Student: What surface does the binder cover on our target, a nucleotidyltransferase or possibly one domain of it?

Tutor: Mostly beta strands and neighboring loops, where arginines lie beside a tryptophan, valines and threonines. Every structure and effect we discuss is computed, with no lab measurement behind it.

Student: The target sequence is: MAPTATDPTATLWLVDGTPTRLVYAGRRWRVTDTPTHLEGPGWSAPLEPHEPAAGWRLQATDTAGASFVFDVYRVGDAWHVHRSYG

The starting nanobody, numbered sequentially like the target, is: EVQLVESGGGLVQPGGSLRLSCTASGMISSDNDMGWYRQAPGNQRELAATIESDGETVYADSVKGRFTISRDKNTVYLQMNSLKPEDTAVYYCHLFDERSPGDYEDYWGQGTQVTVSS

Co-folded model of the target and the binder:
Amino acid sequence: MAPTATDPTATLWLVDGTPTRLVYAGRRWRVTDTPTHLEGPGWSAPLEPHEPAAGWRLQATDTAGASFVFDVYRVGDAWHVHRSYG
Amino acid sequence: EVQLVESGGGLVQPGGSLRLSCTASGMISSDNDMGWYRQAPGNQRELAATIESDGETVYADSVKGRFTISRDKNTVYLQMNSLKPEDTAVYYCHLFDERSPGDYEDYWGQGTQVTVSS
């Protein structure tokens, strides 16, 4: 079951600008693929500033070996999981 | 201050084996994972294997069945069998430590070169 959290906040650890680890939904995750750079959410609300958001699509695996794909976007000084896929 | 000391890299022929070791010293919590990442020239650093303090393991698909990670307290080992040229990389020891509830820090070794070539 893909994790669903009320708080979308994630913390990312990067090496040379590329994610390697994240903490999200009370779990620690290992990035297990080559993350794909995202320019921003395609559905941005009209109330958002026009500045494009930087983001990543990545596959991550938790401590029990369960893997999911996450879309994470920079929001201010934090990262938010926008979507998760099983 | 946390320090990671790696050893065991080298040059090996395809089909050969190597064993890497890494010892973490300093103030380390009881809730952490240790592991190995690797980076070939021109590539992003990628996971090879991790092991939790409780023994749970995660492997990259590319190494499953060939690499075995094991751990004795703060020393982690990576047994690499059936090595292939695509395993050529610098291997970095990694510690991901919960410093306080919900607050994590990662630590990296300096890397050890593994070269698989005929």

The first step puts histidine in place of its CDR1 residue Asp33 and tyrosine in place of His94 in CDR3. What happens?

Tutor: Predicted affinity falls sharply, and no reliable pose emerges. Asp33 forms salt bridges with target Arg21, Arg28 and Arg30, while His94 rests against Arg21. Losing the negative charge could explain it, but so could the bulkier tyrosine.

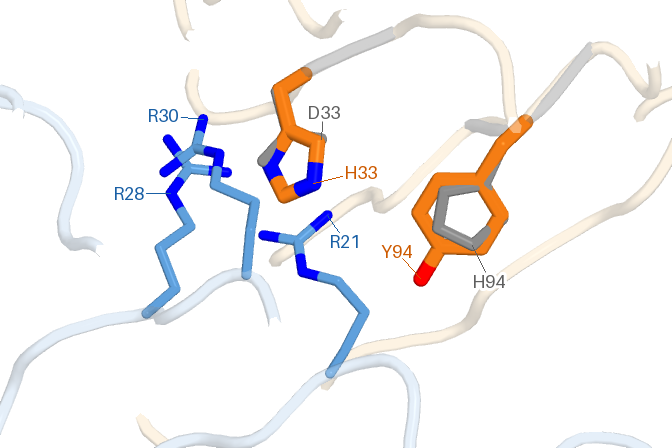
Histidine at 33 and tyrosine at 94, overlaid on the earlier pose near Arg21, Arg28 and Arg30, with old side chains gray, new ones orange and target residues blue. These views use one predicted model apiece and draw its polar contacts as dashes; the discussion ignores those that don't recur across predictions.

Student: What about asparagine in place of Asp106 in CDR3?

Tutor: It scores far below the incumbent, our best design so far. Asp106 lies against target Trp13. Asparagine keeps the shape and drops the charge, yet the pose becomes uncertain, which that contact does not explain.

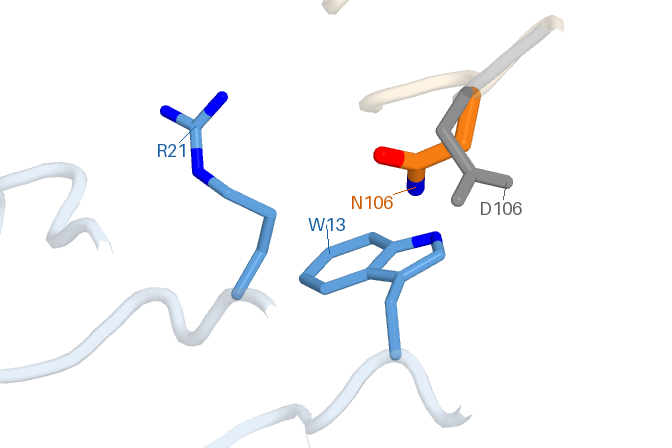
Asparagine at 106, overlaid on the earlier pose near target Trp13 and Arg21.

Student: And aspartate in place of both Phe96 and Tyr104 in CDR3?

Tutor: The calculation strongly disfavors this, finding no dependable pose. Both rings cover target Trp13, Val23 and Arg28, and Phe96 also reaches Arg21. Aspartates might pair with arginines, but probably cannot replace that broad nonpolar packing.

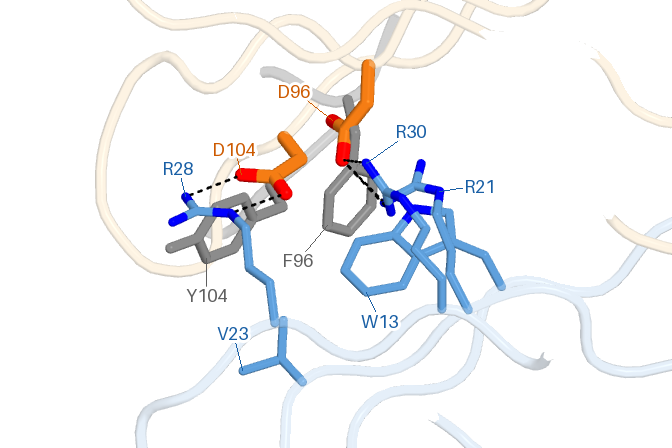
Aspartates at 96 and 104, with target Trp13, Arg21, Val23 and Arg28.

Student: Suppose we have tyrosine in place of Phe96 and glycine in place of Tyr104?

Tutor: The predicted effect is strongly negative, with the docking unresolved. Glycine removes a ring from target Trp13 and Val23, while tyrosine adds a hydroxyl to that nonpolar patch. Either could be costly.

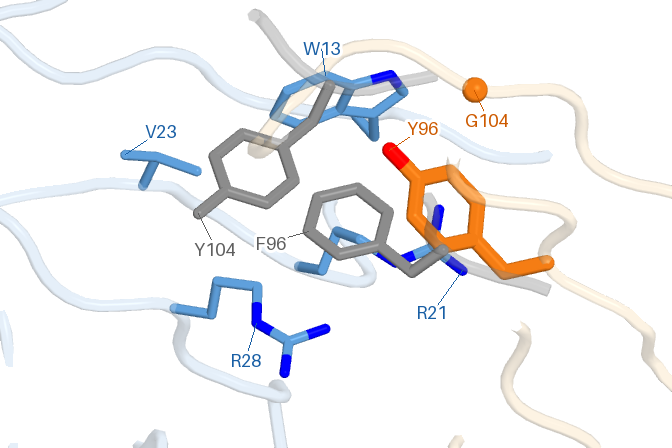
Tyrosine at 96 and glycine at 104, with target Trp13, Val23 and Arg28.

Student: How about leucine in place of Phe96, with tryptophan in place of Asp106?

Tutor: This lands far below the incumbent's score and has no trustworthy pose. Both positions touch target Trp13, so one neighbor shrinks as the other grows. Being hydrophobic seems insufficient without the fit.

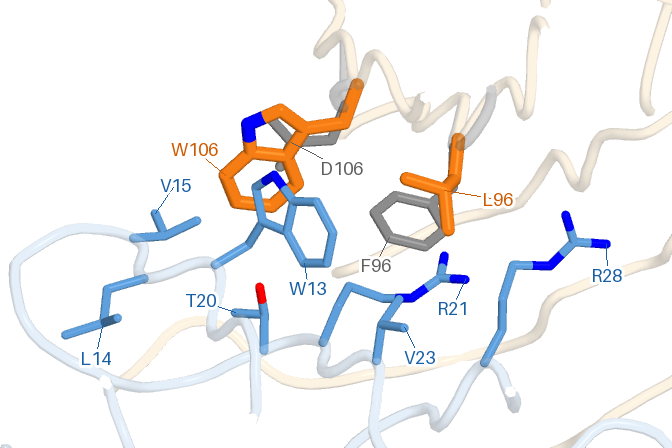
Leucine at 96 and tryptophan at 106, with target Trp13, Arg21 and Val23.

Student: What does glutamate in place of Asp31 in CDR1 do?

Tutor: Predicted affinity rises, and this becomes the incumbent. Oddly, Asp31 makes a salt bridge with target Arg28, whereas the longer glutamate only grazes it. The charge stays near the arginine, but this contact does not account for the gain.

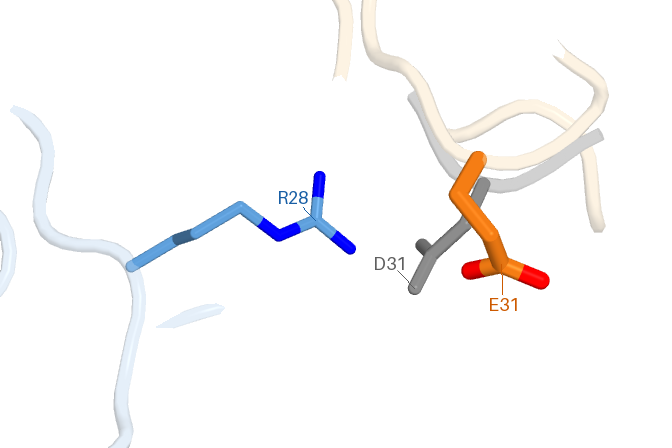
Glutamate replacing Asp31, with target Arg28.

Student: With Glu31 carried forward, what of aspartate in place of Glu52 in CDR2 and leucine in place of Tyr104?

Tutor: The pair is heavily disfavored by the calculation and yields no convincing pose. Glu52 forms salt bridges with target Arg28 and Arg30, which a shorter acid may struggle to reach. Leucine lacks both Tyr104's ring and the hydrogen bond it makes to Arg28 in this incumbent.

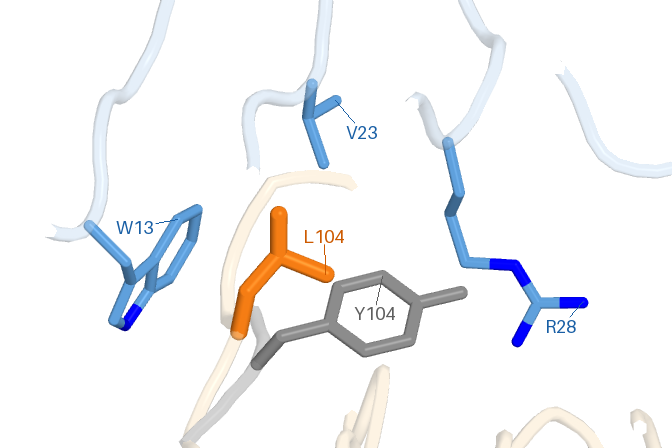
Leucine replacing Tyr104, with target Trp13, Val23 and Arg28.

Student: Then glutamate in place of Phe96 and leucine in place of Arg99, both in CDR3?

Tutor: Predicted affinity drops steeply, leaving the pose in doubt. Arg99 has no consistent contact with the target, so suspicion falls on putting a charge against target Trp13 and Val23. An effect of Leu99 on the loop remains possible.

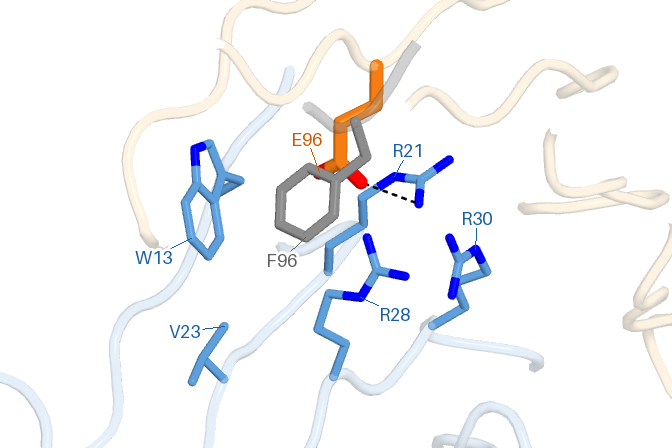
Glutamate replacing Phe96, with target Trp13, Arg21, Val23 and Arg28.

Student: And serine in place of Glu31, with alanine in place of Glu52?

Tutor: That scores far below the incumbent, without a settled pose. Both mutations remove acids near target Arg28. Glu52's salt bridges look like the greater loss, though the effects are not separated.

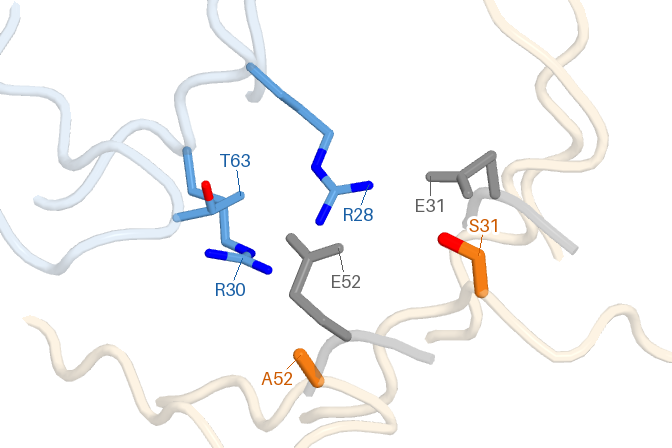
Serine at 31 and alanine at 52, with target Arg28, Arg30 and Thr63.

Student: What about just phenylalanine in place of Tyr104?

Tutor: The predicted effect is large and negative. The ring still meets target Trp13, Val23 and Arg28, but the hydrogen bond to Arg28 goes, and the binder's Phe96 loses touch with Val23. In this setting, the hydroxyl may help position both rings.

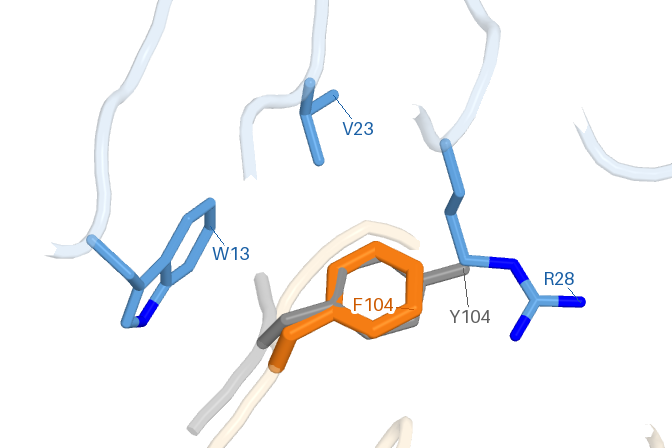
Phenylalanine replacing Tyr104, with target Trp13, Val23 and Arg28.

Student: And phenylalanine in place of Asp106?

Tutor: The calculation strongly disfavors it. The ring touches target Trp13 and Arg21, and framework Tyr37 gains a hydrogen bond to the backbone of target Thr20. However, the binder's His94 loses Arg21, perhaps displaced by the ring. New contacts need not mean a better interface.

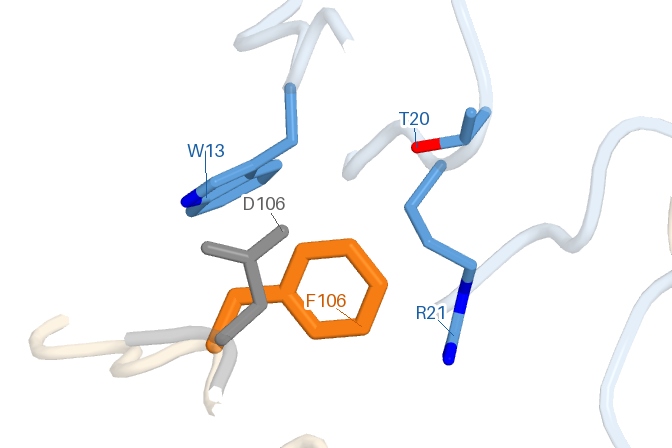
Phenylalanine replacing Asp106, with target Trp13, Thr20 and Arg21.

Student: How does threonine in place of Glu52 fare?

Tutor: It scores below the incumbent. Threonine keeps the packing against target Thr63 but loses the salt bridges to Arg28 and Arg30. As a lone mutation, it suggests that the long acidic side chain contributes.

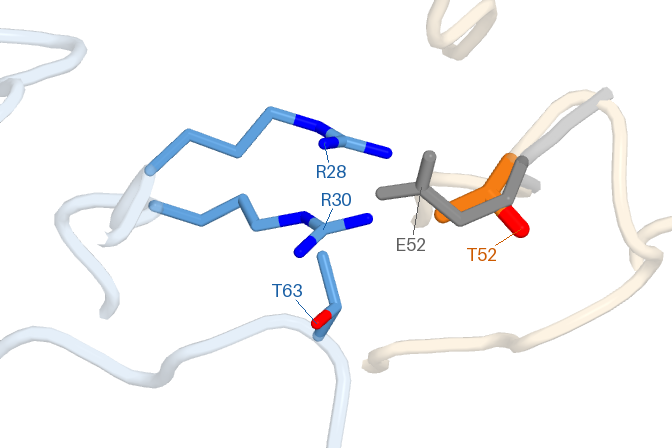
Threonine replacing Glu52, with target Arg28, Arg30 and Thr63.

Student: What if we have aspartate in place of Asn32 in CDR1 and histidine in place of Tyr104?

Tutor: Predicted affinity falls a long way, and the pose is unreliable. Asn32 only brushes target Arg28. Histidine's smaller, more polar ring may cover Trp13 and Val23 poorly, but the added acid could share the blame.

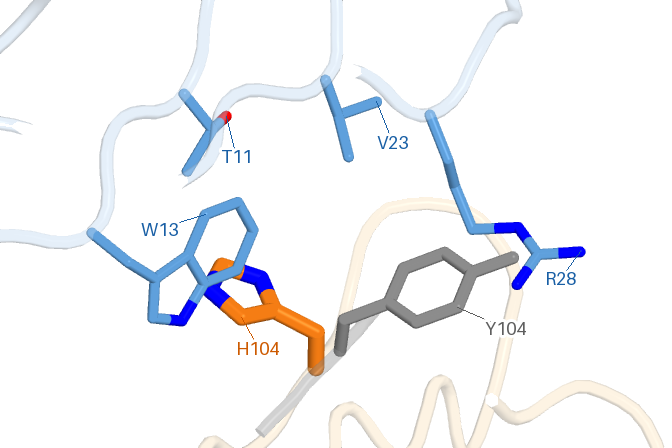
Histidine at 104, overlaid on the earlier pose near target Trp13, Val23 and Arg28.

Student: And lysine in place of Tyr104?

Tutor: The predicted effect is severely negative, with no credible pose. Lysine removes the ring and would bring a positive charge beside target Arg28, so poorer packing and repulsion are both plausible.

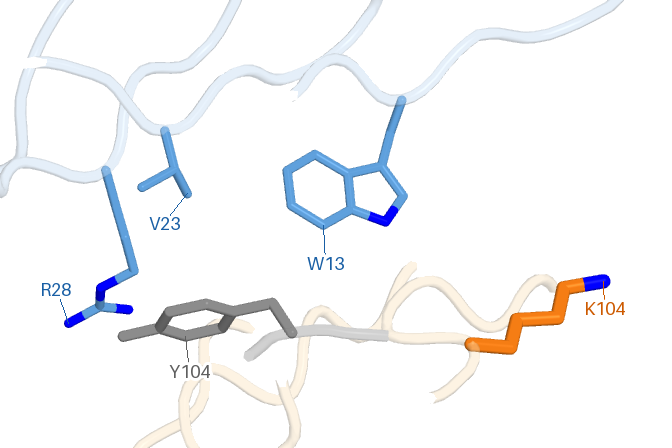
Lysine at 104, overlaid on the earlier pose near target Trp13, Val23 and Arg28.

Student: What does leucine in place of Phe96 do by itself?

Tutor: It scores far below the incumbent, and the docking becomes uncertain. Leucine is still hydrophobic, so a flat ring seems to matter for spanning target Trp13, Arg21, Val23 and Arg28.

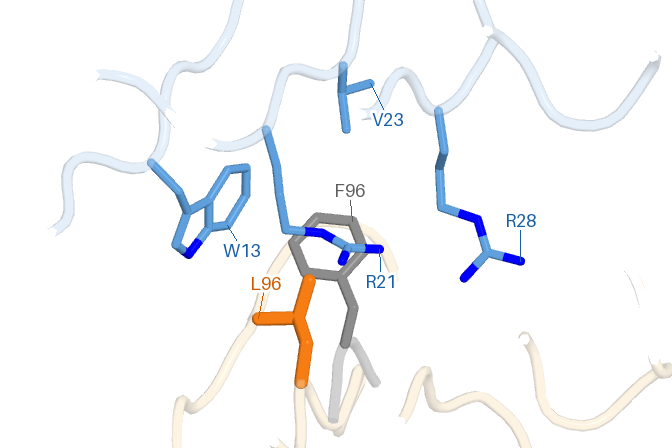
Leucine replacing Phe96, with target Trp13, Arg21, Val23 and Arg28.

Student: And tyrosine in place of Phe96, with asparagine in place of Asp106?

Tutor: Predicted affinity falls sharply, with no firm pose beside target Trp13, which both original residues touch. Asn106 alone is already damaging in the starting design, so this says little about tyrosine.

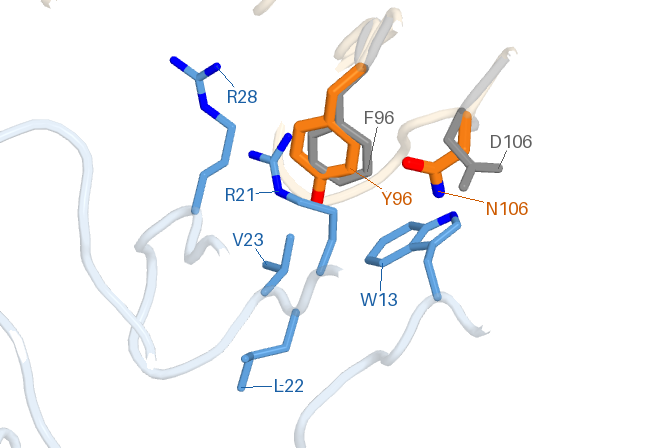
Tyrosine at 96 and asparagine at 106, overlaid on the earlier pose near target Trp13, Arg21 and Val23.

Student: What about phenylalanine in place of Tyr104 together with proline in place of Asp106?

Tutor: This scores far above the incumbent and replaces it. Phe104 retains target Val23 and Arg28, giving up Trp13 and the hydrogen bond, while Pro106 sits against Trp13. The binder's His94 now hydrogen-bonds to target Arg21, and framework Leu47 meets Arg30. Binder Tyr37 leaves target Thr20, and binder Gln44 loses its hydrogen bond to target Thr18.

Since Phe104 alone is disfavored, proline changes the outcome, perhaps by stiffening CDR3 and offering Trp13 a compact nonpolar ring. We have no prediction for proline alone.

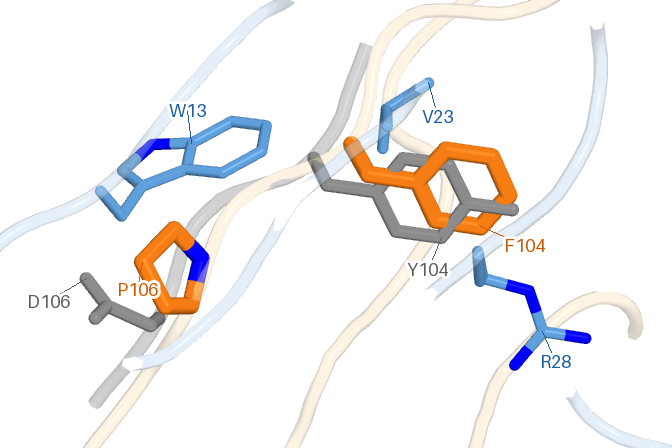
Phenylalanine at 104 and proline at 106, with target Trp13, Val23 and Arg28.

Student: Keeping those, what about glutamate in place of Phe104?

Tutor: The calculation strongly disfavors it, and the pose shifts. Glu104 leaves target Val23 and Arg28 for Leu14, Val15 and Asp16, hydrogen-bonding to the backbone of Asp16 and Gly17 but approaching Asp16's like charge. The binder's Asp33 loses its salt bridge to target Arg28, and binder Leu47 loses Arg30. The ring apparently helps hold the nanobody in register.

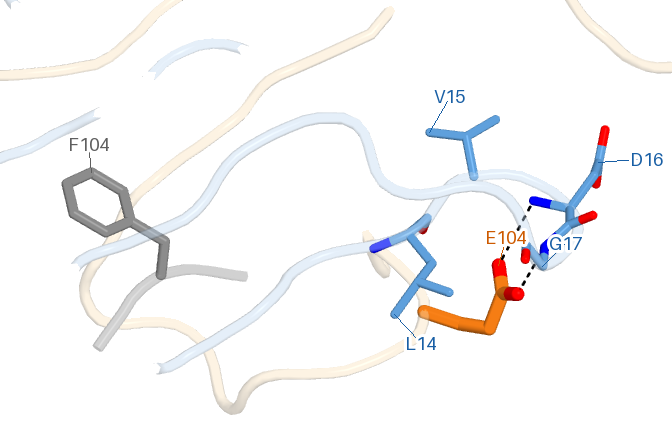
Glutamate replacing Phe104 near target Leu14, Val15, Asp16 and Gly17, with the old binder overlaid on the new pose.

Student: Which design is best overall?

Tutor: The one with Glu31, Phe104 and Pro106. It scores far above the start, with a confidently predicted interface in which Glu31 does form a salt bridge to target Arg28.

Its sequence is: EVQLVESGGGLVQPGGSLRLSCTASGMISSENDMGWYRQAPGNQRELAATIESDGETVYADSVKGRFTISRDKNTVYLQMNSLKPEDTAVYYCHLFDERSPGDFEPYWGQGTQVTVSS

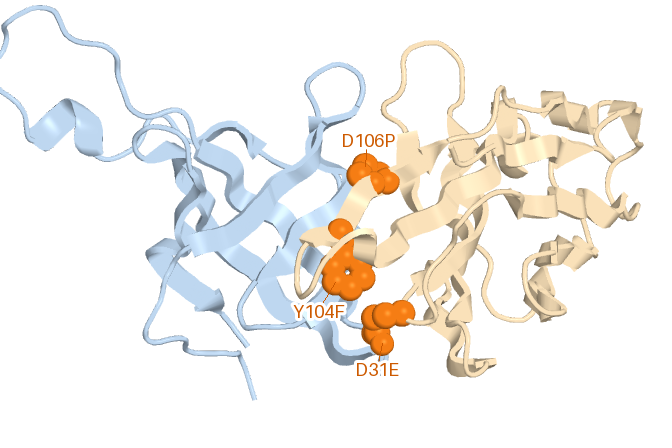
The final complex, with the target pale blue, the binder pale orange and side chains that differ from the start as orange spheres.

Student: So what does this target want from a binder?

Tutor: The predictions favor acids facing its arginines and rings covering its nonpolar patch. The binder's Glu31, Asp33 and Glu52 converge on target Arg28, with Asp33 also reaching Arg21 and Arg30, and Glu52 reaching Arg30. Asp33 is never changed alone, so its importance is inferred mainly from contacts.

In CDR3, the predictions favor Phe96 across target Trp13, Arg21, Val23 and Arg28, and Phe104 on Val23 and Arg28, provided Pro106 accompanies it against Trp13. With Asp106, tyrosine is preferred at 104. The binder's His94 and Thr50 hydrogen-bond to target Arg21 and Arg30 respectively, while framework Arg45 and Trp108 cover target Val15.

The changes to avoid, by these predictions, are removing the acid at binder position 52, putting charged or smaller nonaromatic side chains at 96 or 104, and placing asparagine or a bulky aromatic at 106. Positions 104 and 106 are best judged together.